User: A methionine sits among leucines and a valine on the helical surface of my target, the thioredoxin domain of chloroplastic Thioredoxin-like 1-2 from Arabidopsis thaliana. I have an 85-residue minibinder for that site.

Target sequence: ANHLVDSLLNAGDRLVVLDFYSPGCGGCKSLHPKICQLAETNPNVMFLKVNQEELRTMCHGLNVHVLPFFKFYRGAEGKVCSFSCTIATINKFKKALDKHGS

Starting binder: MKALLAKQAAAAAFLDQPAKDVMALAELAKSGRSKEGRRVVRRLRKYFRKEYRKAKKKEGSEDLLGQYEELEQLLIRIDAELKAQ

Predicted structure:
Amino acid sequence: ANHLVDSLLNAGDRLVVLDFYSPGCGGCKSLHPKICQLAETNPNVMFLKVNQEELRTMCHGLNVHVLPFFKFYRGAEGKVCSFSCTIATINKFKKALDKHGS
Amino acid sequence: MKALLAKQAAAAAFLDQPAKDVMALAELAKSGRSKEGRRVVRRLRKYFRKEYRKAKKKEGSEDLLGQYEELEQLLIRIDAELKAQ
């Protein structure tokens, strides 16, 4: 958990995307290659993966009840949006990147 | 003070806590409005104390409680620096 807080601190004004997943999540596996592509095309955005199985109680305390789940953070604004998405709804993710990523 | 404010903001963001007061504290501290900043610190501490109590009721919440405890210490340090201004 402290690593994630430190990453948010070190990002400065850059957008940070927390990608909540688990190894047993099929939807997470299907979405992963697309998220990697988006990370490659958005090098100014910090992408961090959070394994829900390793941090189960923490994720529940942060209201992550559905996987895959994403939280977007930016500087002093903190969390600017959060949502679940699938490959079929990946445009939701792309719109969030466009809105908050510049 | 800058480092403390940045650490507090990151910790609060991770905990999904209210952005308005976190942003207000940073702005008030930067502009030298120490009394107003201290009022915001008191509101944030009250809010986080309530959230701490909710989290404490859940079994296996030690990591989450630890994050709240660290945030409380950051706010105490920020308050002390504002008082010294």

How do they meet?

Expert: The structures and outcomes here are all model predictions, and experiments might show something different. That methionine, Met58, forms a hydrophobic patch with target Leu4, Val5, Leu8 and Leu62, against which the binder's first helix sets Phe14. In the following loop, binder Asp16 forms salt bridges with target Lys71 and Lys79 and hydrogen bonds to Tyr73. The binder's second and fourth helices add further contacts. Each variant is made from, and compared with, the best design so far, called the reference.

User: Does changing binder phenylalanine 14 to glutamine and glutamine 67 to valine leave affinity intact?

Expert: No, predicted affinity drops. In the reference, Phe14 covers the hydrophobic patch, while Gln67, on the fourth helix, touches target Ala1 and hydrogen bonds to Asn2. The variant has no reliable bound structure. A polar amide probably suits the patch poorly, and valine's side chain cannot hydrogen bond, but these effects cannot be separated.

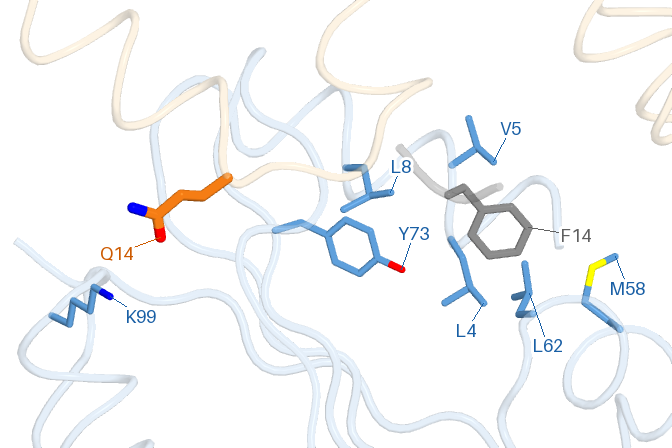
Phenylalanine 14 to glutamine, overlaid on the reference pose, with the old side chain gray, the new one orange, and target residues including Val5, Met58 and Leu62 blue. Each close-up shows one of several predicted models, with close polar atoms joined by dashes; only those that persist from model to model count as bonds in the text.

User: Is binding enhanced by aspartate 16 to asparagine with glutamine 67 to serine?

Expert: No, it is predicted to diminish, and the binder's placement becomes uncertain. Asparagine keeps aspartate's size but lacks the charge that attracts target Lys71 and Lys79. Serine may be too short to reach target Asn2, so either replacement could contribute.

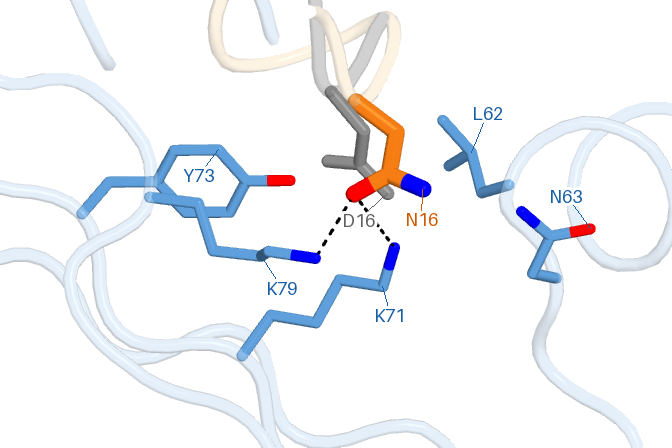
Aspartate 16 to asparagine, with target Lys71, Tyr73 and Lys79.

User: Does aspartate 16 to tyrosine with glutamine 67 to histidine give the target a stronger partner?

Expert: No, a weaker one in the model, with no dependable docking. A bulky neutral ring cannot reproduce the salt bridges to the target's lysines, and histidine may miss the hydrogen bond to target Asn2.

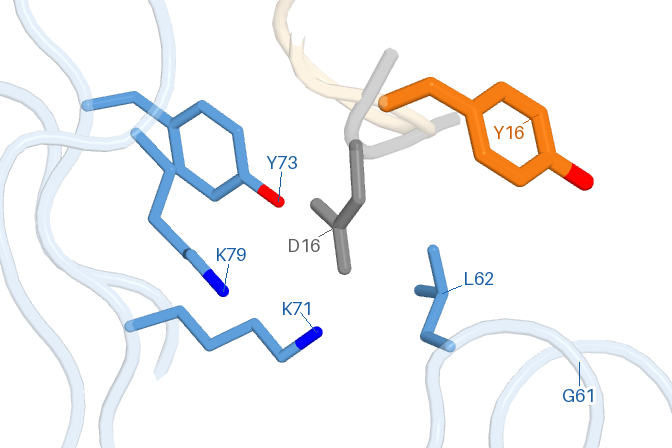
Aspartate 16 to tyrosine, near target Leu62, Lys71, Tyr73 and Lys79.

User: Does the leucine 15 to glutamate variant bind more tightly than the reference?

Expert: No, computed binding is weaker. Leu15, at the end of the first helix, only grazes target Leu62, and the variant cannot be placed reliably, so contacts explain little. A charge may be unwelcome at the rim of a hydrophobic patch.

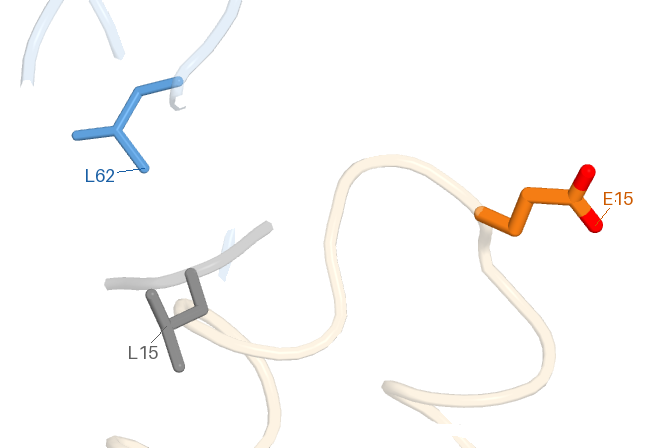
Leucine 15 to glutamate, overlaid on the reference pose beside target Leu62.

User: Do alanine 11 to valine and aspartate 63 to alanine leave binding unchanged?

Expert: No, predicted binding goes up greatly, and this variant becomes the reference. Binder position 11 just brushes target Val5 either way. On the fourth helix, Asp63 skims target Leu55 and Met58, whereas Ala63 rests against Thr57 and Met58.

Elsewhere, binder Lys7 gains contact with target Val5 and a salt bridge to Asp6, binder Leu64 reaches target Leu62, and binder Phe14 loses target Leu8. Removing a charge beside the methionine plausibly lets the helices settle better, though neither replacement is tested alone.

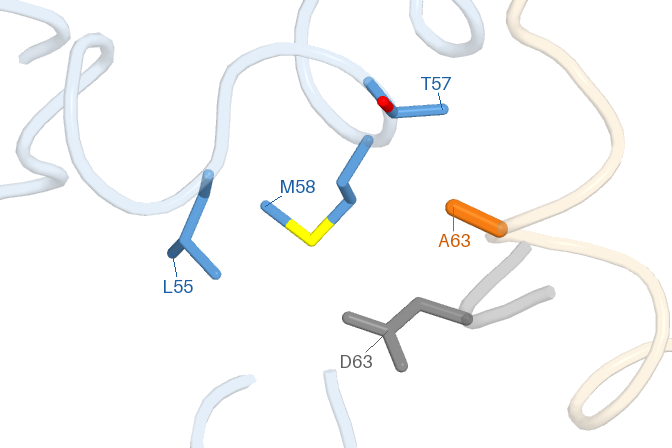
Aspartate 63 to alanine, with target Leu55, Thr57 and Met58.

User: Is affinity intact after changing phenylalanine 14 to isoleucine?

Expert: No, modelled affinity drops sharply. In this reference, Phe14 spans target Ala1, Leu4, Val5, Met58 and Leu62. With isoleucine, no convincing complex emerges. Being hydrophobic is apparently insufficient, as a shorter, branched side chain probably cannot cover what the flat ring does.

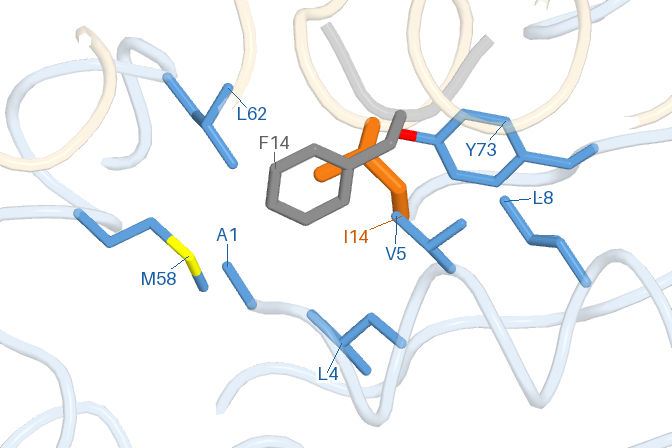
Phenylalanine 14 to isoleucine, among target Leu4, Val5, Met58 and Leu62.

User: Does alanine 19 to arginine enhance binding?

Expert: No, predicted binding is greatly diminished. Both side chains lie against target Glu77 from the binder's second helix, but arginine forms no salt bridge with it, and the one between binder Lys7 and target Asp6 disappears. Accommodating the long side chain may shift the binder, so a nearby opposite charge is no guarantee of a gain.

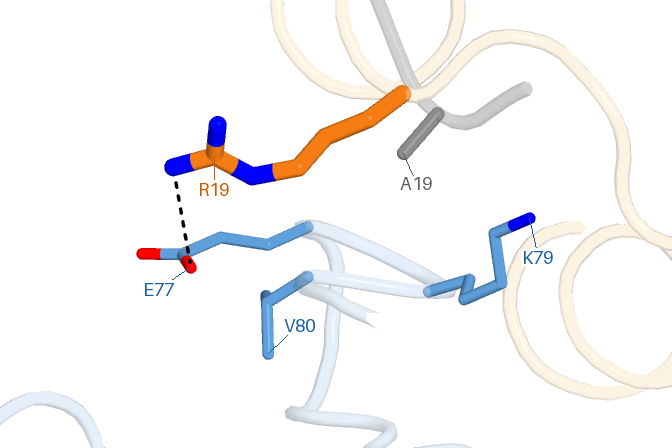
Alanine 19 to arginine, near target Glu77, Lys79 and Val80, with the reference overlaid on the variant's pose.

User: Would alanine 10 to methionine with glutamate 59 to lysine make a stronger partner?

Expert: No, a far weaker one is predicted, with no settled position on the target. Ala10, on the first helix, nestles against target Leu8 and Leu9, where methionine may not fit. Glu59, in a binder loop, hardly meets target His60, although its charge reversal could also matter.

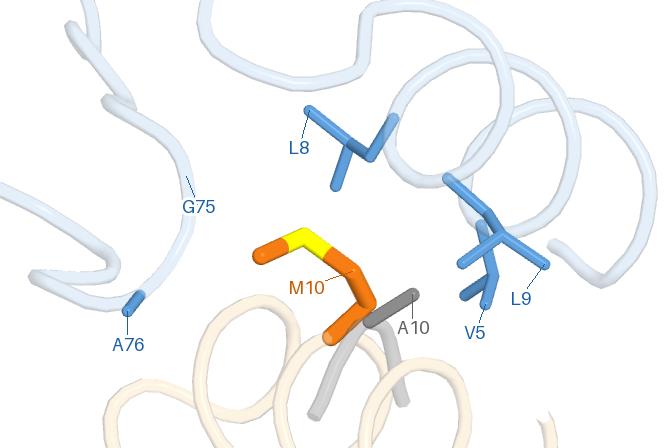
Alanine 10 to methionine, with target Val5, Leu8, Leu9 and Ala76.

User: Does the binder hold more tightly after changing lysine 58 to tyrosine?

Expert: No, computed binding is much weaker. This loop lysine makes only glancing contact with target Asn63, and the variant's bound arrangement is unresolved. The contacts do not explain so large a loss.

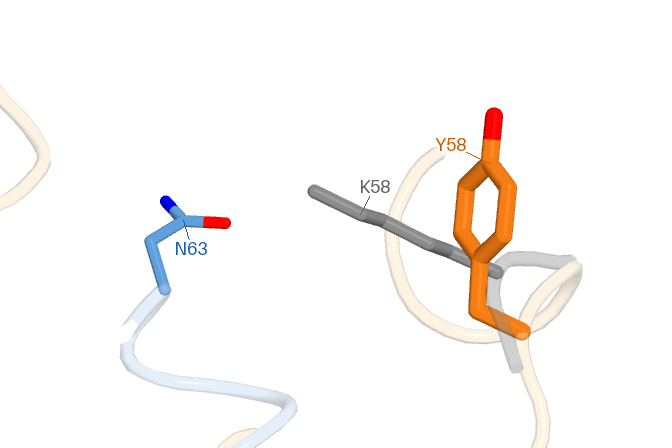
Lysine 58 to tyrosine, overlaid on the reference pose beside target Asn63.

User: Does phenylalanine 14 to histidine leave binding unchanged?

Expert: No, binding falls steeply in the prediction, and no trustworthy complex remains. Histidine keeps a flat ring, but it is smaller and more polar, which likely makes it a poor match for target Leu4, Val5, Met58 and Leu62.

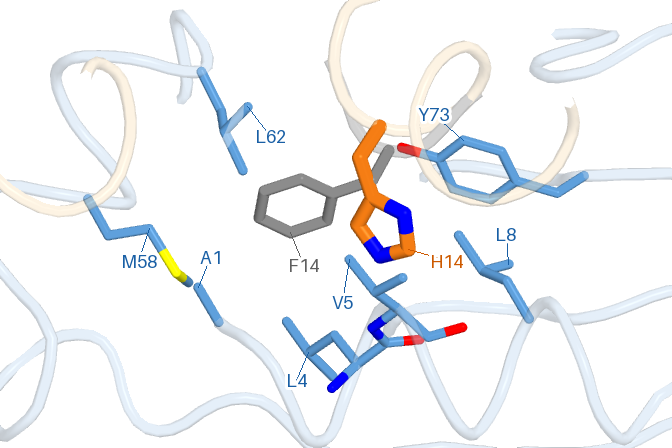
Phenylalanine 14 to histidine, overlaid on the reference pose among target Leu4, Val5, Met58 and Leu62.

User: Do lysine 7 to arginine and alanine 26 to isoleucine leave affinity as it is?

Expert: No, predicted affinity actually increases, and both replacements enter the reference. On the first helix, Arg7 keeps lysine's salt bridge to target Asp6 while giving up the contact with Val5. On the second, Ile26 brushes target Ala76, where alanine has no steady contact. Arginine's broad charged group or isoleucine's longer reach could help, but the credit cannot be assigned.

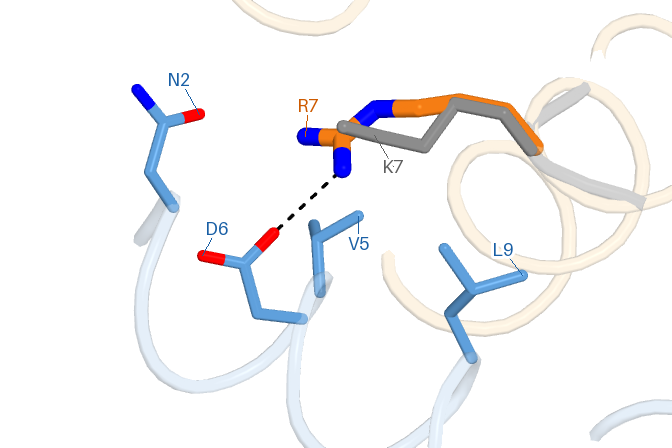
Lysine 7 to arginine, with target Asn2, Val5, Asp6 and Leu9.

User: Is binding enhanced by serine 61 to glycine?

Expert: Yes, modelled binding is enhanced, making this the reference. Binder Ser61, at the start of the fourth helix, has no lasting contact with the target. The glycine lightly touches the target's own Gly61, and binder Glu62 now leans on target Thr57. Losing the side chain, or gaining backbone freedom, may let this helix end approach more closely.

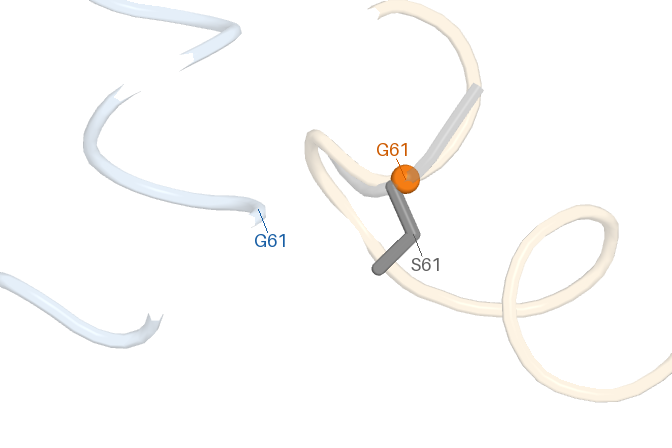
Binder serine 61 to glycine, beside target Gly61.

User: Does the target get a stronger partner from alanine 10 to glutamate with alanine 13 to leucine?

Expert: No, a much weaker one by prediction, and its docking is uncertain. In the reference, Ala10 meets target Leu8 and Leu9, and Ala13, a helical turn later, meets target Gly78. Charge against the leucines, crowding near the glycine, or both could be responsible.

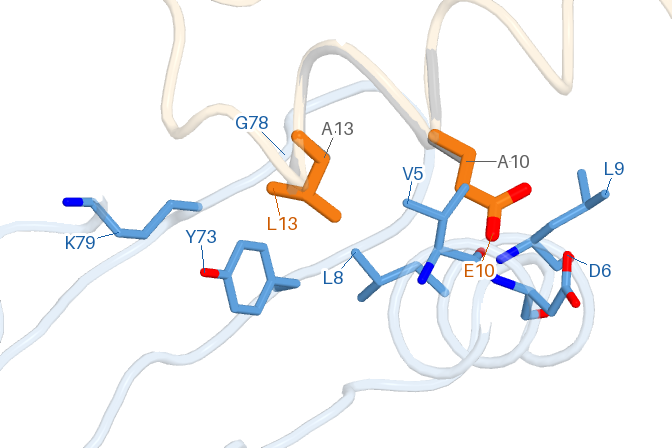
Alanine 10 to glutamate and alanine 13 to leucine, overlaid on the reference pose near target Leu8, Leu9, Tyr73 and Gly78.

User: Is binding tighter with leucine 64 to glutamine and glutamine 67 to leucine?

Expert: No, it is expected to be far weaker. Binder Leu64 lies against target Gly61 and Leu62, whereas glutamine stays on Gly61 and hydrogen bonds to its backbone but loses Leu62. Binder position 67 trades its hydrogen bond to target Asn2 for contact with Val5. Binder Phe14 also gains target Leu8 and loses Ala1. The new contacts seem not to repay the old, suggesting that the placement of polar and nonpolar groups along this helix matters.

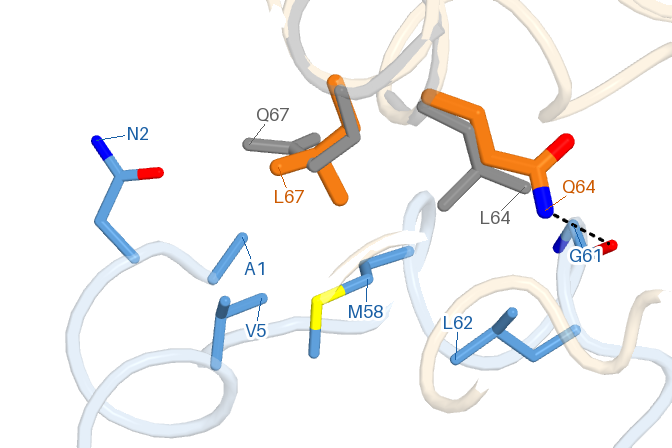
Leucine 64 to glutamine and glutamine 67 to leucine, with target Asn2, Val5, Gly61 and Leu62.

User: Is binding unchanged by phenylalanine 14 to isoleucine with aspartate 16 to phenylalanine?

Expert: No, computed binding goes down heavily, leaving no clear bound orientation. The variant removes both the ring on the hydrophobic patch and the charge facing target Lys71 and Lys79. Isoleucine alone is already very costly in an earlier variant, so the share due to position 16 is unknown.

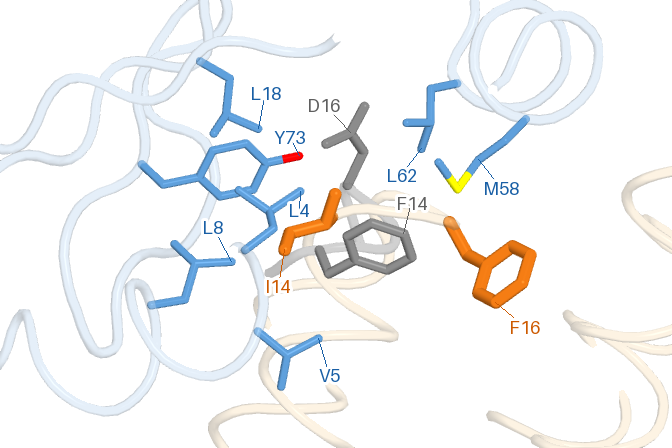
Phenylalanine 14 to isoleucine and aspartate 16 to phenylalanine, with target Val5, Met58, Leu62 and Tyr73.

User: Does affinity stay intact with alanine 13 to leucine and methionine 23 to lysine?

Expert: No, predicted affinity drops a long way. Leu13 adds target Tyr73 to alanine's contact with Gly78. On the second helix, Met23 covers target Ala76 and Glu77, while lysine keeps only Ala76. Binder Ala9, Ala19 and Gln67 also lose target Ala76, Glu77 and Asn2, respectively. Leucine may wedge the surfaces apart, though the lysine could contribute too.

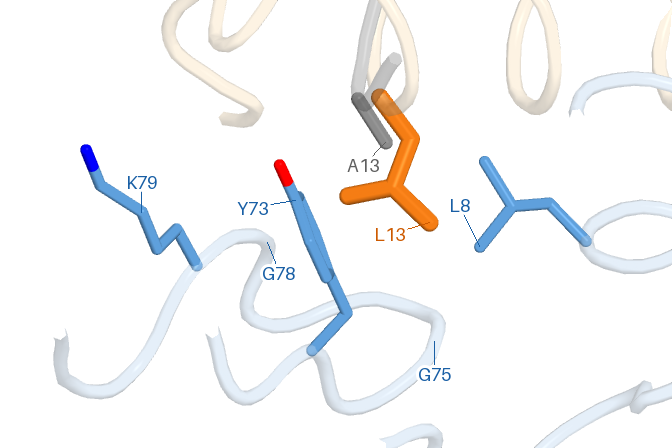
Alanine 13 to leucine, with target Leu8, Tyr73 and Gly78.

User: Does aspartate 16 to glutamate enhance binding?

Expert: No, modelled binding is essentially unaltered, so the reference keeps Asp16. Glutamate preserves the salt bridges to target Lys71 and Lys79 and the hydrogen bond to Tyr73. The flexible lysines probably accommodate the extra length as long as the negative charge remains.

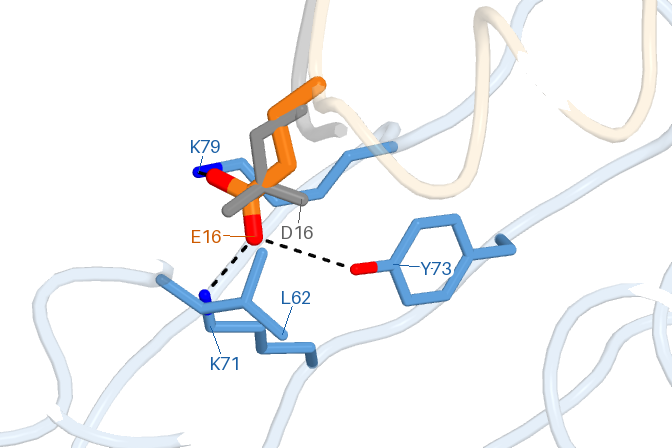
Aspartate 16 to glutamate, with target Lys71, Tyr73 and Lys79.

User: Do phenylalanine 14 to alanine and leucine 64 to glutamine yield a stronger partner?

Expert: No, a far weaker one in the prediction, without a well-defined complex. In the reference, Phe14 covers the hydrophobic patch and Leu64 joins it at target Leu62. Both replacements remove nonpolar surface there, which probably leaves the patch poorly covered.

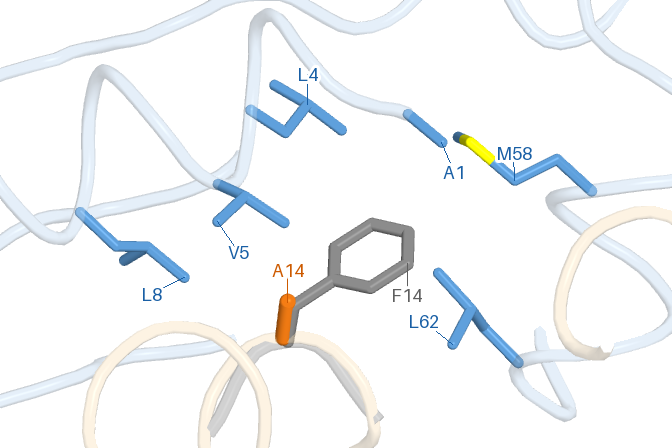
Phenylalanine 14 to alanine, overlaid on the reference pose among target Leu4, Val5, Met58 and Leu62.

User: Which design is best overall?

Expert: The one carrying lysine 7 to arginine, alanine 11 to valine, alanine 26 to isoleucine, serine 61 to glycine and aspartate 63 to alanine. It is predicted to bind far better than the start, and its interface is modelled with confidence.

Final binder: MKALLARQAAVAAFLDQPAKDVMALIELAKSGRSKEGRRVVRRLRKYFRKEYRKAKKKEGGEALLGQYEELEQLLIRIDAELKAQ

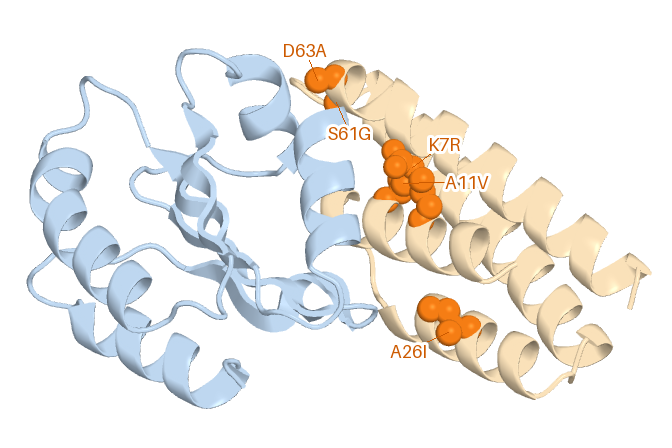
The final complex, with the target pale blue, the binder pale orange and side chains that differ from the start as orange spheres.

User: What does this target want from a binder?

Expert: The predictions favor phenylalanine at binder position 14, on the patch around target Met58, and an acidic side chain at 16, facing target Lys71, Tyr73 and Lys79. Around these, they favor a positive residue at binder position 7 for target Asp6, alanine at 19, and small residues at 61 and 63, where the fourth helix approaches the target.

They also support keeping the binder's Ala10 and Ala13 for a close fit, Met23 and Leu64 for nonpolar contact, and Gln67 for its hydrogen bond. That evidence, like the evidence for positions 7 and 63 and for needing a charge at 16, comes from paired replacements.

The predictions disfavor a smaller or more polar residue at binder position 14, glutamate at 15, a neutral residue at 16, and added bulk or charge at 10, 13 or 19. They also disfavor tyrosine in place of binder Lys58, which in the final model hydrogen bonds to target Asn63 and the backbone of target Gly61.